Side-chain replacements in a minibinder against a SecDF P1 head protein

An exposed surface of strands and loops poses an awkward chemical problem: its backbone groups and charged side chains are already well served by water, and a binder must compensate for the hydration it removes. Here such a surface belonged to a SecDF P1 head subdomain domain-containing protein from Alcanivoracaceae, and its partner was a 93-residue minibinder.

Target sequence: MRILKCLPMLLLSTTVQAETLRLNVENAEQSRSPDTARDVIDVKLDPKSRKALADFTRTRVGRQIHLFVDGHLLTSPTLQSVIDTGSLRLSAGEEGFGGKTAGEVAKTLNKGGPLTLTDER

Starting binder sequence: EIKDGNFTIYIRRISKNTITARIMEGNNLRAFLKFVKVDGKYFLVIPTDEEIRKQGKGELLKYDYENPLIPIIETEEDVKRFAKQIMDYLKEQ

This is the structural model for those sequences.
């Protein structure tokens, strides 16, 4: 057994593997931002998803996260905080809601289309 | 007031519907967060330049209010927890 094979294994032990998190949405509401007048989607998660999102975000602040609704990429923001409140606001960036309206995305989430997050680059 | 090492968080209710959190590292203003209550929930809003200048000087956290993963804050205790989470992020910088 050569020492060189052990060194690569030690280096890899410092990397965080990409993970995919699927969230069950209890309710999604189209709304408007109080200070920008832009369309947003206010999402409430079930208790299991609330805990899973808190655990997922706790170790990933500062990383790029990819957000999907029903398998369609919406946006790829940098995570700025832990999310442990069980509700979150989705805003459209320059790309919109992946070519959909806020109303269409909210409807999809309310019909059980999953909200999915991944930190894969 | 929440203290952790050289960091201090000052949380103030400035009106019925508005809470602010000022995060200081020593005399250096690191963040100023403004929460406005609408329909029983607190939303993070962009402070004016004047509001920020009144709080102090320093190397401010640039918060992206357009980030689609912004938590909705339901209680005043959640405001405190959120402010502490931002402080913890600043400490790791």

All structures and outcomes below were computed, and none was confirmed by experiment. Each mutant was made from the baseline, the best design up to that point, and compared with it. Replacements always refer to the binder, and target residues are identified as such.

1. I72V ranked better than the starting design and became the baseline. The smaller valine still lay against target D42, S87, L88 and R89 and kept the backbone pairing with S87, although a hydrogen bond to target T85 disappeared. Away from this loop position, binder K41 gained salt bridges to target E29 and D42, so the benefit may have come from a reseating of the interface.

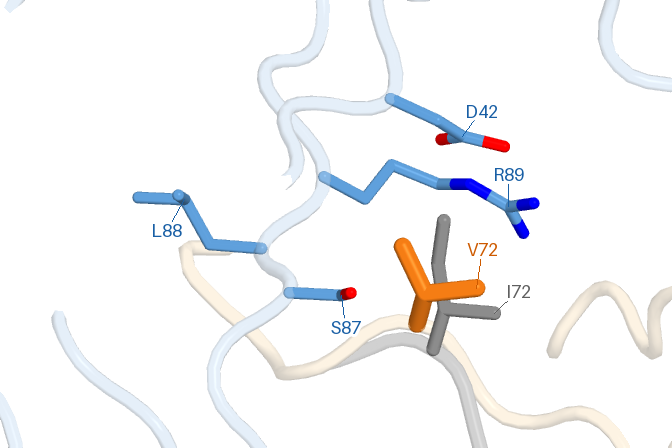
Close-up of I72V with target D42, S87, L88 and R89, showing the old side chain in gray, the new one in orange and target residues in blue. These views use one predicted model apiece and draw its polar contacts as dashes; a bond that most other predictions lack is treated as absent in the text.

2. Y63F with Q85H was predicted to bind more tightly, and both were carried forward. Loop residue 63 stayed against target Q80 without its hydroxyl. In helix 2, histidine kept the contact with target V82 but exchanged glutamine's hydrogen bonds to target S81 and V82 for one to D84, which also gained a salt bridge from binder R81. Better pairing with that carboxylate was a plausible cause, though neither replacement was tested alone.

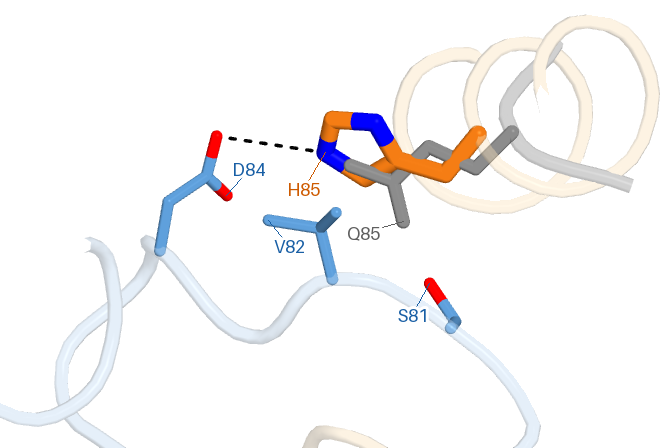
Q85H beside target S81, V82 and D84.

3. K62Y with E66S ranked about level with the baseline, which was retained. In this loop, lysine had only grazed target Q80, and tyrosine found no lasting contact. Serine preserved the backbone hydrogen bond to target R38 and removed a negative charge near target E94, but any relief of repulsion brought no net gain.

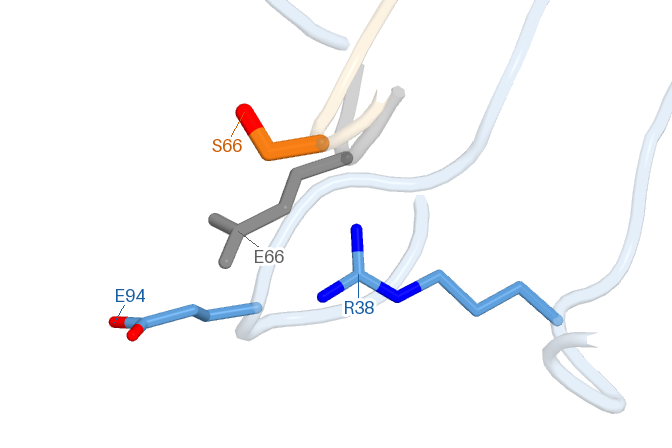
E66S with target R38 and E94.

4. P68F with H85V underperformed in silico and was dropped. Where the loop proline had made only glancing contacts, phenylalanine rested on target R89 and S91 and paired its backbone with S91. In the helix, valine touched target S81 but gave up histidine's contact with V82 and its hydrogen bond to D84. Those losses may have outweighed the new packing, although the two effects could not be separated.

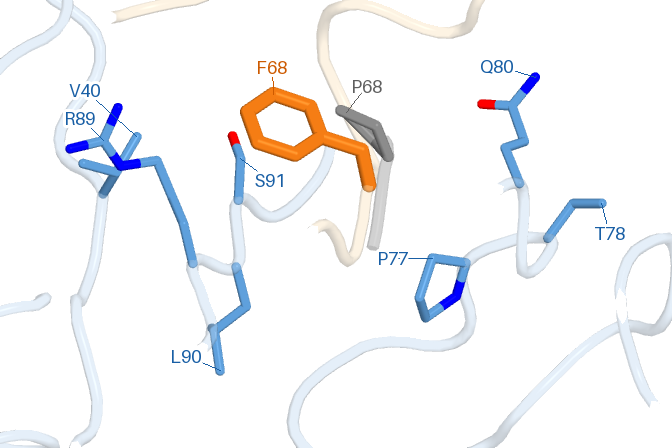
P68F among target residues including P77, Q80, R89 and S91.

5. F63S with I70Q ranked worse, leaving the baseline in place. Both loop residues had presented nonpolar surface to target Q80. Serine offered a hydrogen bond instead, while glutamine lost the contact and retained only the backbone pairing with target R89. This suggested that nonpolar cover around Q80 was useful, since even a polar side chain has methylene groups to bury.

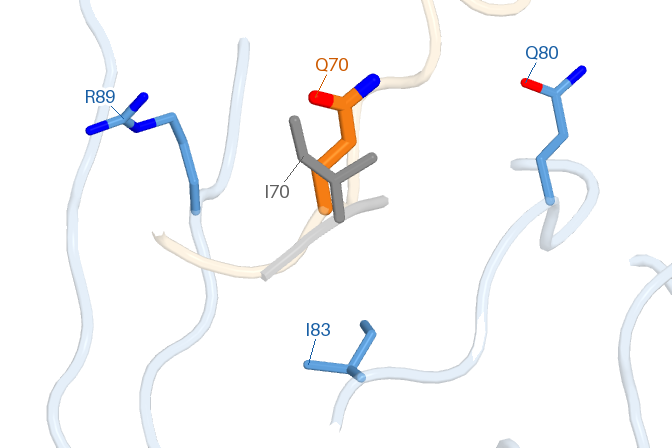
I70Q near target Q80, I83 and R89.

6. R81M made no appreciable difference to the ranking and was not adopted. The arginine in helix 2 had formed a salt bridge with target D84 and leaned on T85, whereas methionine made no persistent contact. The ion pair therefore seemed dispensable, perhaps because its attraction did little more than repay the cost of shedding water.

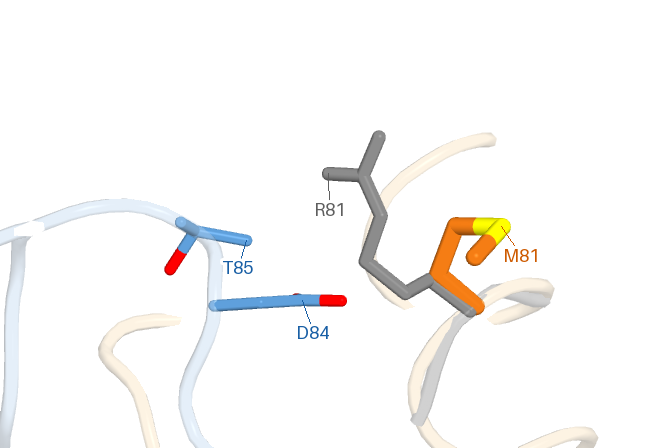
R81M with target D84 and T85.

7. N67Q with L69A performed much like the baseline in silico, and neither was kept. Glutamine retained the loop's hydrogen bond to target T75 but lost asparagine's backbone pairing with T78. Alanine no longer reached target I65 and I83, yet still touched P77 and L79 and paired with the backbone of T78 and Q80. Those surviving bonds may have been enough to hold the loop.

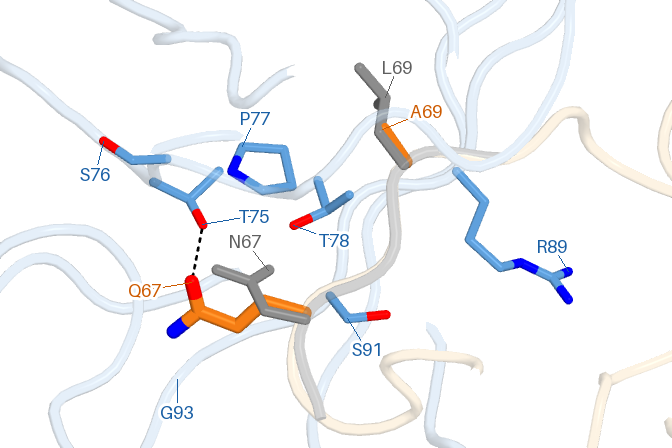
N67Q and L69A with target residues including T75, P77, T78 and G93.

8. H85N with I86N was predicted to bind far more weakly and was discarded. Asparagine at 85 stayed against target V82 but lacked the hydrogen bond to D84. Position 86 only brushed target Q80 and S81 before and after, so the local contacts hardly explained so large a drop. A polar residue in place of isoleucine may have disturbed the packing of helix 2, and asparagine is also a poor helix former.

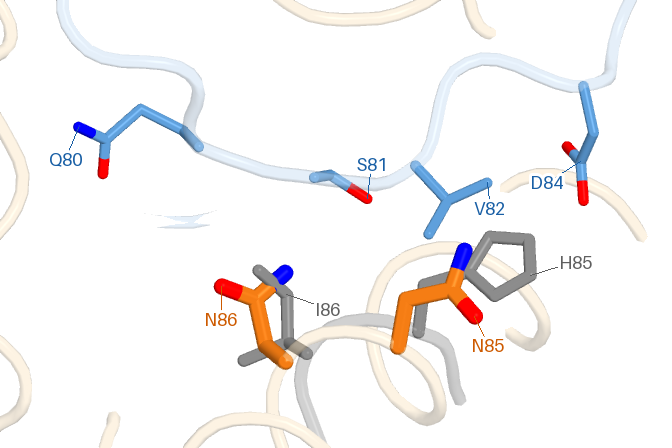
H85N and I86N beside target Q80, S81, V82 and D84.

9. V45A ranked worse, so valine stayed. Its branched side chain had rested against target D35, which alanine scarcely reached from the same loop position. Binder D64 also lost its contacts with target T78, but that had happened without penalty in mutant 7. The loss of local packing was thus the simpler explanation.

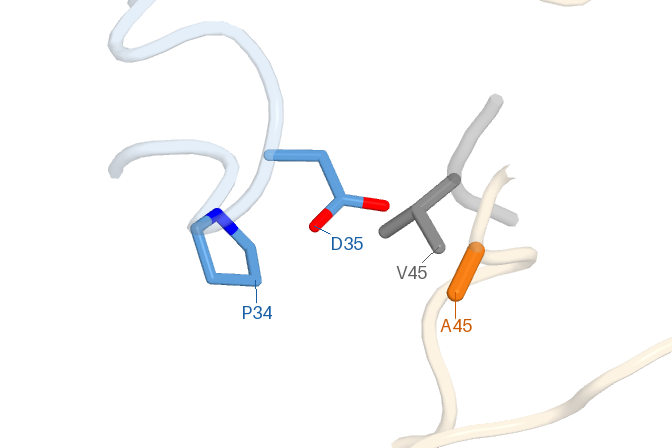
V45A next to target P34 and D35.

10. K41R with F63I outperformed the baseline in silico and took its place. On strand 5, arginine maintained lysine's salt bridges to target E29 and D42 and added packing against D42. Isoleucine at 63 made only marginal contact with target Q80, so an aromatic ring there was evidently not essential. The broad guanidinium group may have suited the acidic patch, although the gain could not be assigned to either replacement.

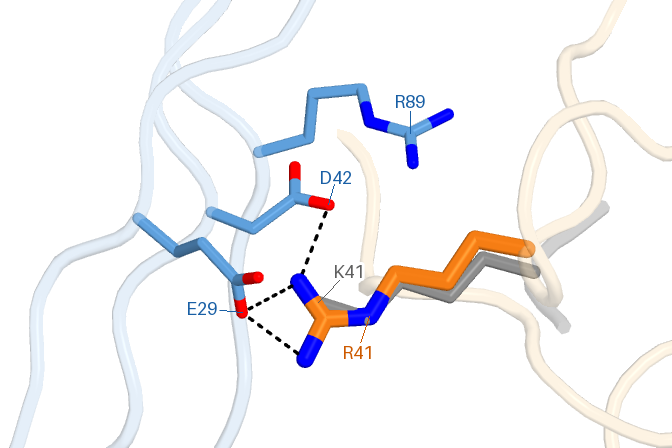
K41R with target E29, D42 and R89.

11. T8V left predicted binding essentially unchanged and was not carried forward. Neither threonine nor the similarly shaped valine made steady contact with the target from this position on strand 2, consistent with a site outside the interface.

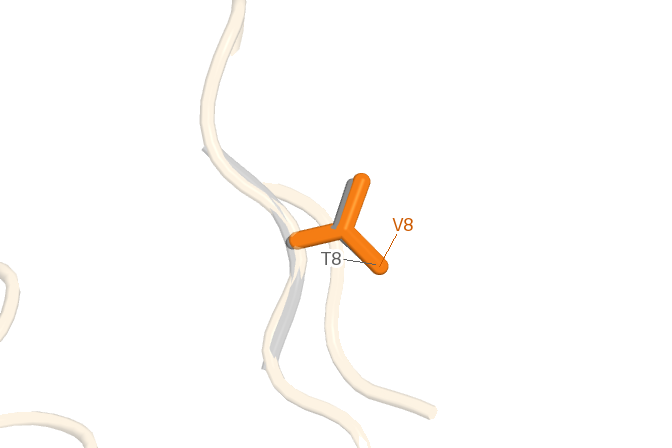
T8V, with no target residue close enough to be drawn.

12. I46E with I86V ranked better, and this mutant became the baseline. Loop residue 46 kept its backbone hydrogen bond to target D35, and helix residue 86 remained at the fringe of target Q80 and S81. Elsewhere, binder N67 gained a hydrogen bond to target S91, while binder P68 lost its packing against Q80. The contacts at the replaced positions did not explain the improvement.

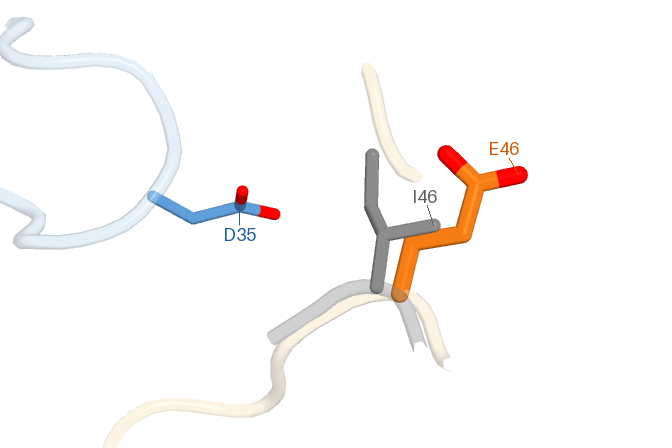
I46E beside target D35.

13. V38L with E66F underperformed by a wide margin in silico, and both were rejected. Leucine on strand 4 met target P34 as valine had. In this baseline, binder E66 formed a salt bridge with target R38; phenylalanine could lie against the arginine but could not balance its charge. Binder E46 also lost its bond to target D35. Since serine had been tolerated at 66 earlier, added bulk at either position may have mattered more than charge alone.

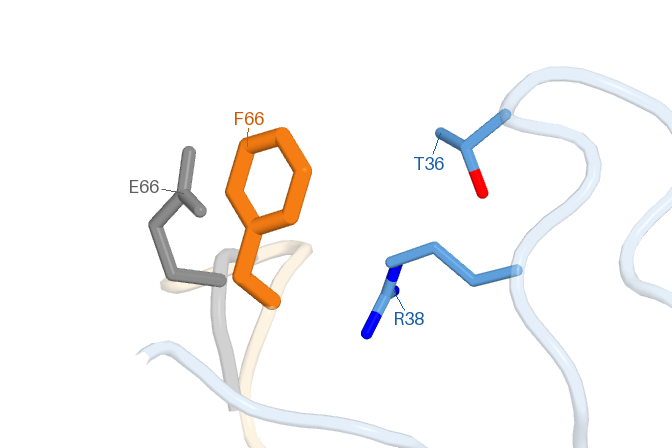
E66F with target T36 and R38.

14. E46F with E66D was predicted to bind more weakly, so the baseline stood. Phenylalanine preserved the backbone hydrogen bond to target D35. Aspartate kept the negative charge at 66 but, being one methylene shorter, hardly reached target R38, and binder N67 and P68 lost their hydrogen bonds to target S91. An unpaired carboxylate might have cost more than a neutral serine, though a contribution from E46F could not be excluded.

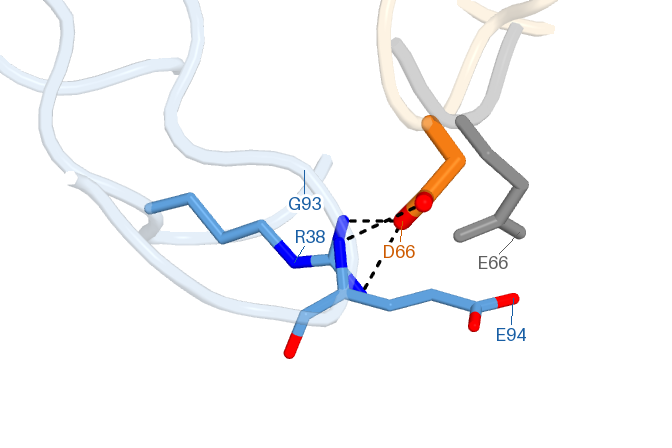
E66D near target R38, G93 and E94.

15. I63A with I70E ranked far worse and was set aside. Position 63 remained marginal to target Q80. Glutamate at 70 kept the backbone pairing with target R89 and lay against that residue without forming a salt bridge, while isoleucine's packing on Q80 vanished. Together with mutant 5, this pointed to a preference for a nonpolar residue at 70, with the caveat that both mutants also shrank residue 63.

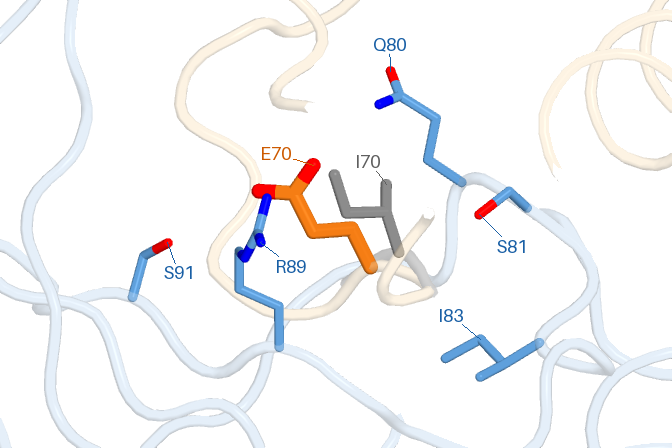
I70E among target Q80, S81, I83, R89 and S91.

16. L61Y with P68Q ranked on a par with the baseline and did not replace it. Unlike leucine, the loop tyrosine engaged target Q80, resting on it and hydrogen bonding to its backbone. Glutamine preserved proline's backbone bond to target S91. The new contacts may have been offset by losses elsewhere, including that between binder V72 and target R89.

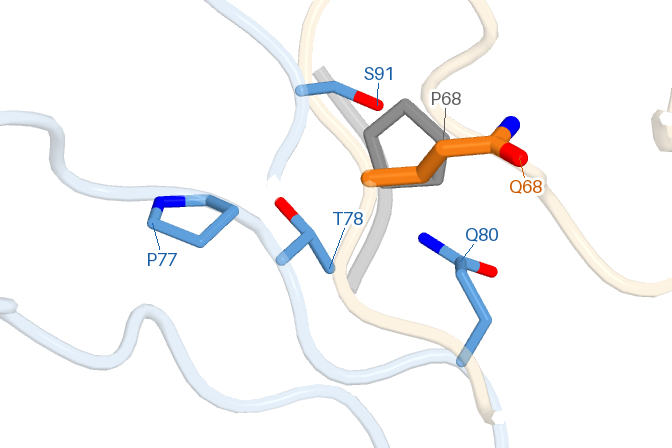
P68Q with target P77, T78, Q80 and S91.

The best design overall was mutant 12, which differed from the start by K41R, I46E, Y63I, I72V, Q85H and I86V. It ranked far better than the starting design, and its interface was predicted with confidence.

Final binder sequence: EIKDGNFTIYIRRISKNTITARIMEGNNLRAFLKFVKVDGRYFLVEPTDEEIRKQGKGELLKIDYENPLIPVIETEEDVKRFAKHVMDYLKEQ

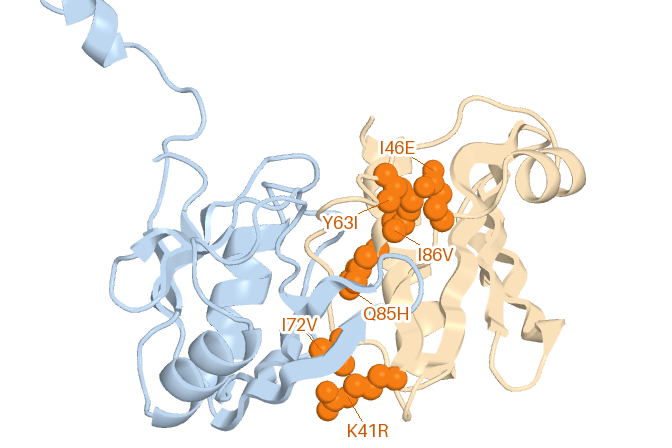
The final complex, with the target in pale blue, the binder in pale orange and side chains that differ from the start as orange spheres.

For this target, the predictions favored a binder loop, residues 67 to 72, that paired its backbone with target T78, Q80, S87 and R89. Within it, valine was preferred to isoleucine at 72, and nonpolar isoleucine appeared to suit 70. Outside it, valine did better than alanine at 45, against target D35. Evidence from paired replacements also favored arginine at 41 facing target E29 and D42, histidine at 85 hydrogen bonding to target D84, and glutamate at 66 reaching target R38, although serine was tolerated there. Binder F43, F82 and Y89 supplied further packing but were never varied.

The predictions disfavored designs with polar residues at 70 alongside small ones at 63, phenylalanine or aspartate at 66, valine at 85, or asparagines at 85 and 86, all judged from double mutants. They were largely indifferent to the salt bridge at binder position 81 and, in the one pair tried, to side-chain size at 69, so a visible contact was not in itself evidence that a residue contributed to predicted affinity.